Mutating a minibinder against an archaeal VapC toxin

The target was an archaeal VapC family toxin from a type II toxin-antitoxin system, or possibly one domain of it. Its binding site was a mostly helical surface, with hydrophobic side chains bordered by charged ones.

Target sequence: MEINSTVILDTDVLIDALKKGTMVKLVELFDIGITQITLYEYLRGELLIGRNAQEQKKFLEEILTVYTLNNDSVLKAGEIWSALRKEGNPLSSRDVFNAAIAITEKTPFTTQNTKHYQRLEKFGLKLISWTVLKNKIT

Starting binder, 81 residues: RRPRWRLLDPLPELSPAGEKRAREIRAELKALRKELKEVRAANPGGDPDLNARIASVEFQINFADLKLAHVYMKAAYDAEQ

Computed backbone of the complex, before any changes:
């Protein structure tokens, strides 16, 4: 993956990078994004433990691109959900929404749950190995 | 659009507002590092509640480090404009 390319982080990756202190290098080398789903999941956890979620939201909006669940990605999510249900292999709504956003934004997605998302490559999802990205920043 | 890391060697000069922000963040880091040292000293037995507090302070330090790096990345971006 080239330096300065764009990548969307799943929630587990965002939290791991913040926890390990590696987020500085990520934002230095790449254009980092998250979905609105990830922003919600992160902020609800911070609210639960009493940290300043409002300040963190403002800051994350400044350093990351937050991709919204707009009506185009809503339709894409419905298409994915329906196809997976017809195949008997449903995924959670959060996985479907994250994939739909990444697909409609034509942006690679990285997660520690790669096996969950591999089935979505046929819908146009581009996956980047979190291990590969991690090796570039450590 | 965010500045690229390669413009941070050497670190860019900060505006007066950037310098003020950097001082605020460094003060936050100083307070957090002091707290971390104190909690570690109080936890020779590995108490789970204190372990959790240590982890929380470490997370806050990492987040504040990111805020400080952003001050310099923004300065580098502004200098390119």
């Amino acid at each position: 993956m080239e330096i300065n390319s764009t990548v969307i982080l799943d929630t587990d990756v965002l939290i791991d990078a913040l926890k390990k202190g590696t987020m500085v290098k990520l934002v230095e080398l790449f254009d980092i994004g998250i979905t609105q789903i990830t922003l919600y999941e992160y902020l609800r956890g911070e609210l639960l433990i009493g940290r300043n979620a409002q300040e963190q939201k403002k800051f994350l909006e400044e350093i990351l691109t937050v991709y919204t669940l707009n009506n185009d990605s809503v339709l894409k999510a419905g298409e994915i959900w329906s196809a997976l249900r017809k195949e008997g292999n449903p995924l959670s709504s959060r996985d479907v929404f994250n994939a739909a956003i990444a697909i409609t934004e034509k942006t690679p997605f990285t997660t520690q749950n790669t096996k969950h998302y591999q089935r979505l490559e046929k819908f146009g999802l581009k996956l980047i190995s979190w291990t590969v990205l991690k090796n570039k920043i450590t | 659009r965010r500045p690229r890391w390669r413009l941070l060697d050497p670190l860019p000069e900060l505006s007066p507002a950037g310098e003020k922000r950097a001082r605020e963040i460094r003060a936050e880091l100083k307070a957090l590092r002091k707290e971390l040292k104190e909690v570690r000293a109080a936890n020779p037995g590995g108490d789970p509640d204190l372990n959790a507090r240590i982890a929380s302070v470490e997370f806050q330090i990492n987040f504040a480090d990111l805020k400080l790096a952003h001050v310099y990345m923004k300065a580098a971006y502004d200098a390119e404009q």

All structures and effects on binding described here were a model's computed estimates, and none was measured. Each mutant was built on the parent sequence, meaning the best design up to that point, and compared with it.

1. F63S replaced a phenylalanine in binder helix 2 that lay against target L18, Q56 and F59. The mutant behaved in the prediction as a severely compromised binder. It could not be placed reliably on the target, probably because a small, polar serine left this largely nonpolar patch uncovered.

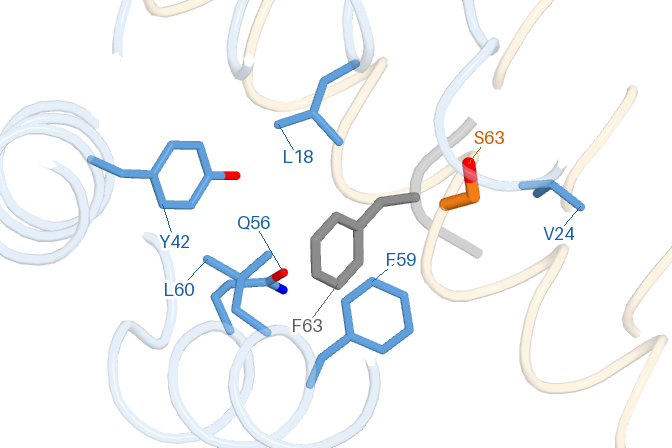
F63S near target L18, Q56, F59 and L60, with the old side chain gray, the new one orange and target residues blue. Each close-up shows one of several predicted models, with close polar atoms joined by dashes; a bond that most other predictions lack is treated as absent in the text.

2. Y72W enlarged a helix 2 residue that had no consistent contact with the target. Relative to the parent sequence, it was predicted to bind far better, and it was carried forward. W72 made no consistent contact either, but binder W5 now rested on target I63 and hydrogen-bonded to its backbone. Any benefit was presumably indirect.

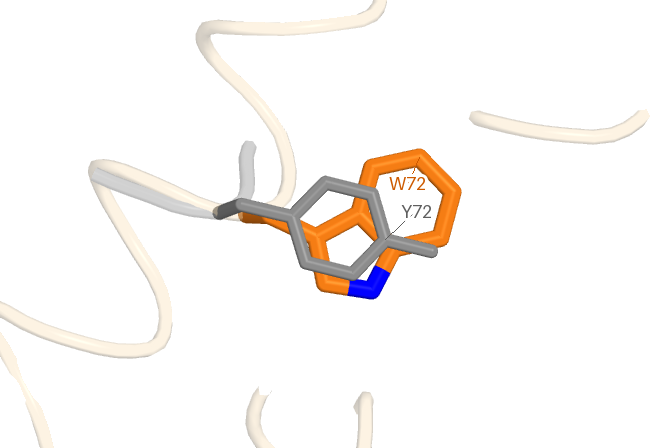
Y72W, with no target residue close enough to be drawn.

3. D65E lengthened an acidic side chain in helix 2 that only grazed target V24. The predicted effect was favorable, and the mutation was kept. E65 had no lasting contact with the target, so contacts did not explain the gain. Glutamate's greater preference for helices may have contributed.

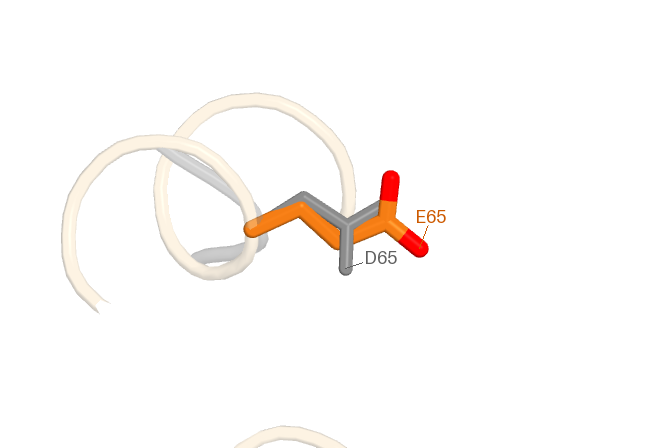
D65E, with no target residue near enough to show.

4. R4Q altered the binder's N-terminal loop, where arginine leaned on target N4 and hydrogen-bonded to it. In the model it made an equivalent binder, and R4 stayed. Glutamine kept the hydrogen bond without the packing, suggesting that neither that packing nor the charge mattered much.

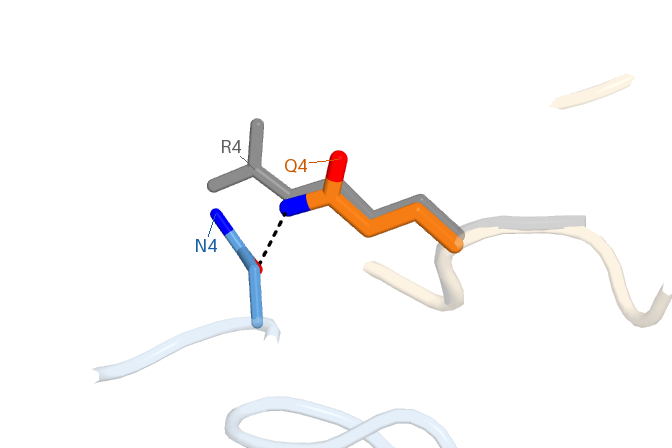
R4Q beside target N4.

5. Next came W72Y, which restored tyrosine in place of a tryptophan with no stable target contact. It left predicted binding about the same, and W72 remained. The tyrosine did not engage the target either. With E65 present, reversal failed to undo the earlier gain, casting doubt on any specific need for tryptophan here.

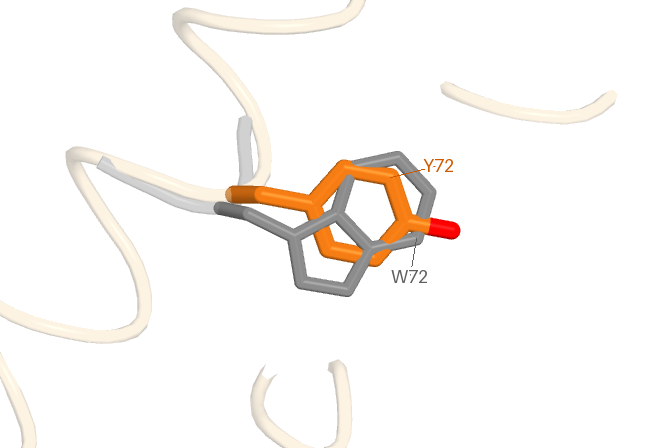
W72Y, with no target residue within drawing range.

6. R21K changed a helix 1 arginine that formed a salt bridge with target E55. With this mutation, predicted affinity stayed about where it was, and R21 was retained. Lysine lost the bridge, while binder R2 gained a hydrogen bond to the backbone of target F30. Either the bridge contributed little or the new bond compensated.

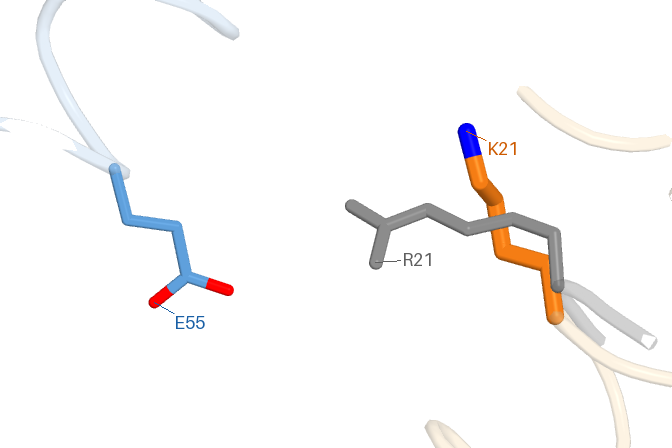
R21K beside target E55.

7. M73N replaced a helix 2 methionine that rested on target V27. This mutant was modelled as a much weaker binder. Asparagine made no consistent contact, and hydrogen bonds from binder W5, L7 and N62 were lost, although binder W5 and H70 found new contacts. The short, polar side chain probably could not replace methionine's hydrophobic packing.

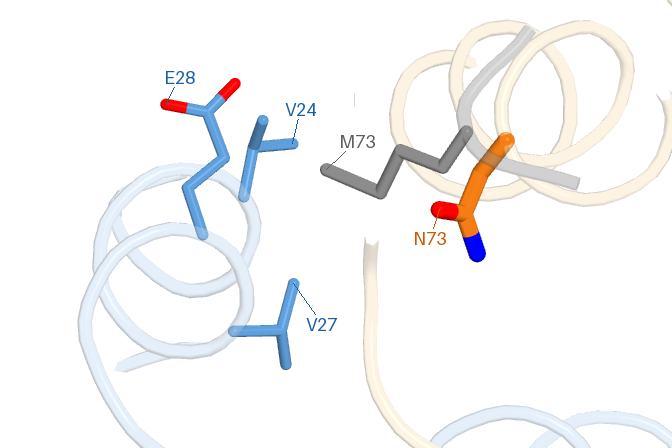
M73N near target V24, V27 and E28.

8. L66W+H70F changed two helix 2 residues: the leucine touched target M23, V24, F59 and I63, and the histidine touched target F59, E62 and I63. The pair made a better predicted binder and entered the parent sequence. W66 kept leucine's partners and also reached target L18, V27, L60 and L64, while F70 kept histidine's. Binder P3 settled against target E28, L29 and F30, and binder R4 stopped packing against target N4. Fuller coverage of the hydrophobic surface was a likely reason, but this mutant alone could not apportion the credit.

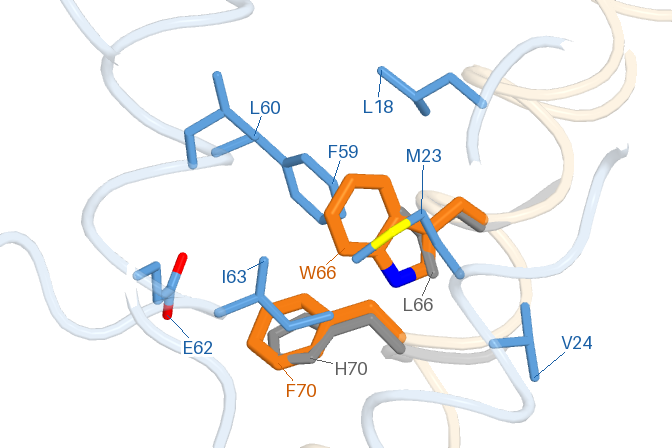
L66W+H70F among target L18, M23, V24, F59, L60, E62 and I63.

9. F63V removed the ring that sat against target L18, Q56, F59 and L60. The computed effect was unfavorable. Valine only brushed target L18, Y42 and Q56. Taken with F63S, this suggested that the position needed reach as well as hydrophobicity.

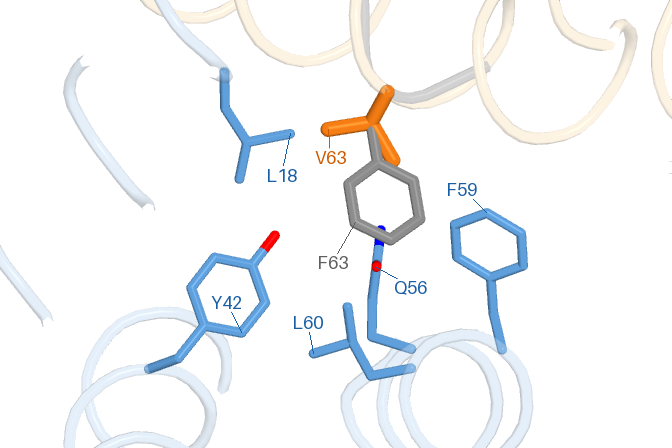
F63V near target L18, Y42, Q56, F59 and L60.

10. K67R+A69F replaced a helix 2 lysine, which formed a salt bridge with target E55 and lay along target F59, and a nearby alanine that touched target V24. Together they made a far poorer binder in the prediction. No reliable bound arrangement emerged. Phenylalanine may have been too bulky for alanine's space, but neither mutation was tested alone.

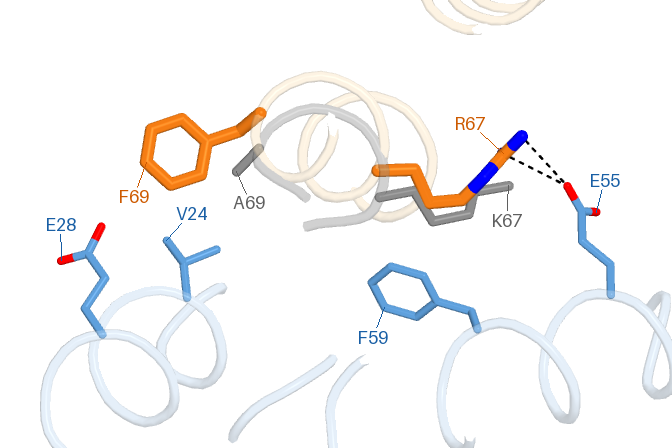
K67R+A69F near target V24, E28, E55 and F59.

11. R2Y+N62D changed a loop arginine with no consistent target contact and a helix 2 asparagine that touched target G21 and hydrogen-bonded to the backbone of target L18 and K19. The pair greatly hurt predicted binding. The model found no convincing placement for this mutant. Aspartate cannot donate hydrogen bonds to backbone carbonyls as asparagine's amide can, which was a plausible cause, though R2Y could not be excluded.

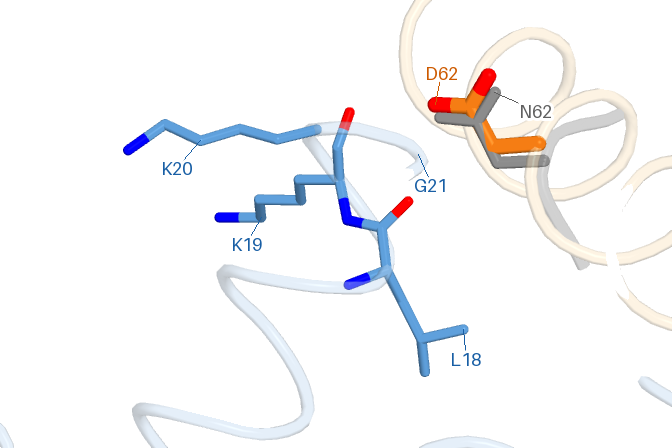
N62D near target L18, K19, K20 and G21, with the mutant laid onto the earlier design's pose.

12. W66M replaced the tryptophan that spanned target L18, M23, V24, V27, F59, L60, I63 and L64. With this mutation, predicted affinity fell. Methionine reached only target L18, M23, V24 and F59, and binder P3 lost its packing. Since F70 was unchanged, the result supported a contribution from the broad indole ring itself.

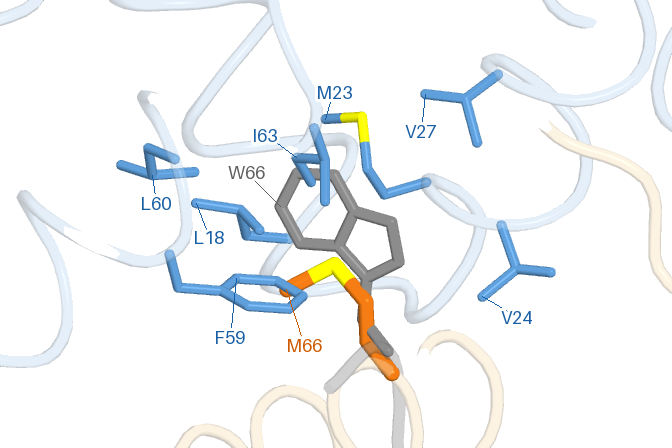
W66M among target L18, M23, V24, V27, F59, L60 and I63.

13. R4K changed the loop arginine whose backbone now hydrogen-bonded to target D31. The mutant behaved in the model much like the parent sequence, which was left unchanged. Lysine merely grazed target N4. As with R4Q, the identity of this side chain seemed to matter little.

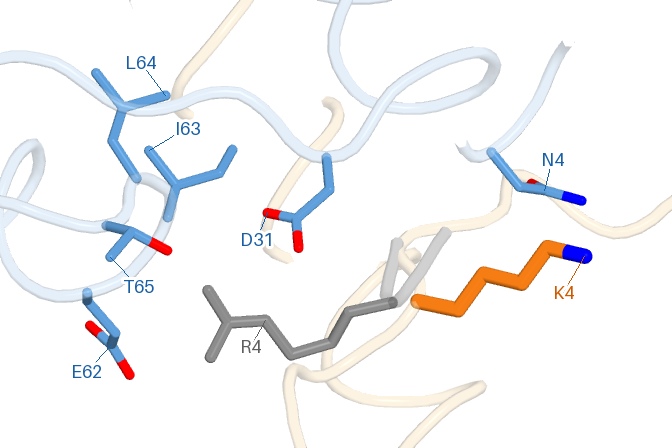
R4K near target N4, D31, E62, I63, L64 and T65.

14. K74Y replaced a helix 2 lysine in marginal contact with target E62. Relative to the parent sequence, it was predicted to bind far worse. Tyrosine's contact was similarly marginal, but binder P3 lost its packing against target L29 and F30, and binder R4 lost its bond to target D31. Local contacts did not explain so large a drop; a shifted loop or the loss of positive charge near glutamate may have contributed.

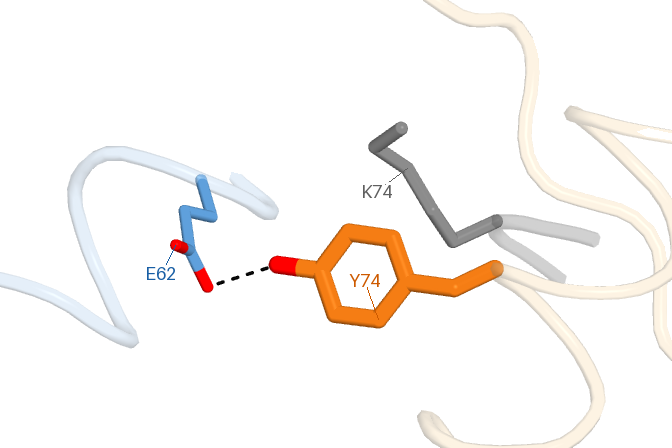
K74Y beside target E62.

15. M73K put a charge where methionine lay against target V27 and E28. The predicted effect was strongly unfavorable. Lysine still touched target E28 and formed a salt bridge with it, but lost target V27, and the backbone of binder L7 lost its hydrogen bond to target E28. The new ion pair apparently could not repay those losses.

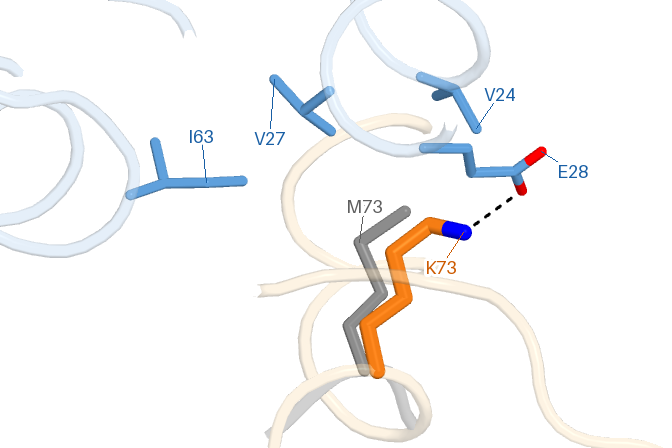
M73K near target V24, V27, E28 and I63.

16. M73W put a large ring in place of the same methionine on target V27 and E28. It made the design a far poorer predicted binder. Tryptophan touched target V24, V27, E28 and I63 and hydrogen-bonded to that glutamate, but binder P3 lost its packing. The extra bulk may have displaced the N-terminal loop, so added contacts at one position were a poor guide to the whole interface.

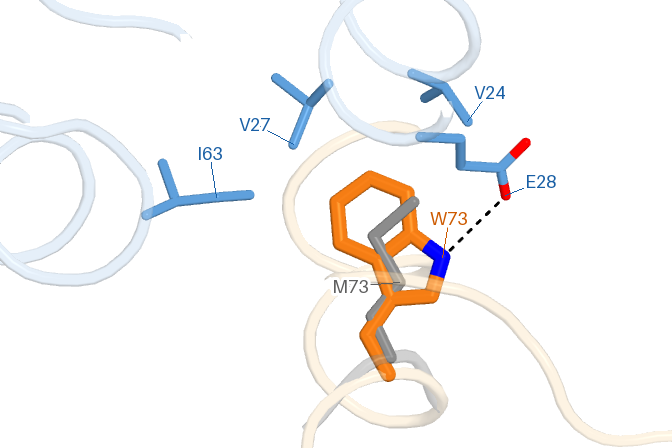
M73W near target V24, V27, E28 and I63.

The best design overall was mutant 8, carrying D65E+L66W+H70F+Y72W. It was predicted to bind far better than the starting binder, and its interface was modelled with confidence.

Final sequence: RRPRWRLLDPLPELSPAGEKRAREIRAELKALRKELKEVRAANPGGDPDLNARIASVEFQINFAEWKLAFVWMKAAYDAEQ

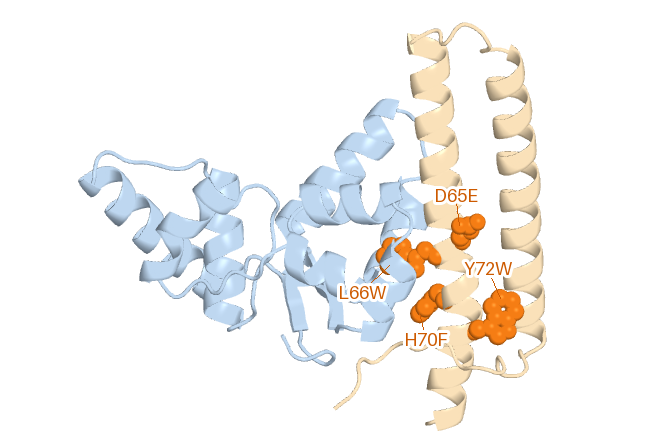
The final complex, with the target pale blue, the binder pale orange and side chains that differ from the start as orange spheres.

The predictions favored a binder whose helix 2 covered the target's hydrophobic patch with well-fitted side chains: phenylalanine at 63, tryptophan at 66 and a flexible, nonpolar methionine at 73. Binder F59, A69 and F70 extended that face, though none was tested alone. Around it, binder N62 bonded to the target backbone, binder S56 to target R51, and binder K67 paired with target E55. Binder P3, W5 and L7 added contacts from the N-terminal loop. Glutamate was favored at binder position 65 without direct contact, while positions 4 and 21 tolerated the substitutions tried.

The predictions disfavored smaller side chains at binder positions 63 and 66, polar, charged or bulky replacements for M73, and tyrosine at 74. They also disfavored K67R+A69F and R2Y+N62D, so the cautious reading was to keep an amide at 62, lysine at 67 and a small residue at 69.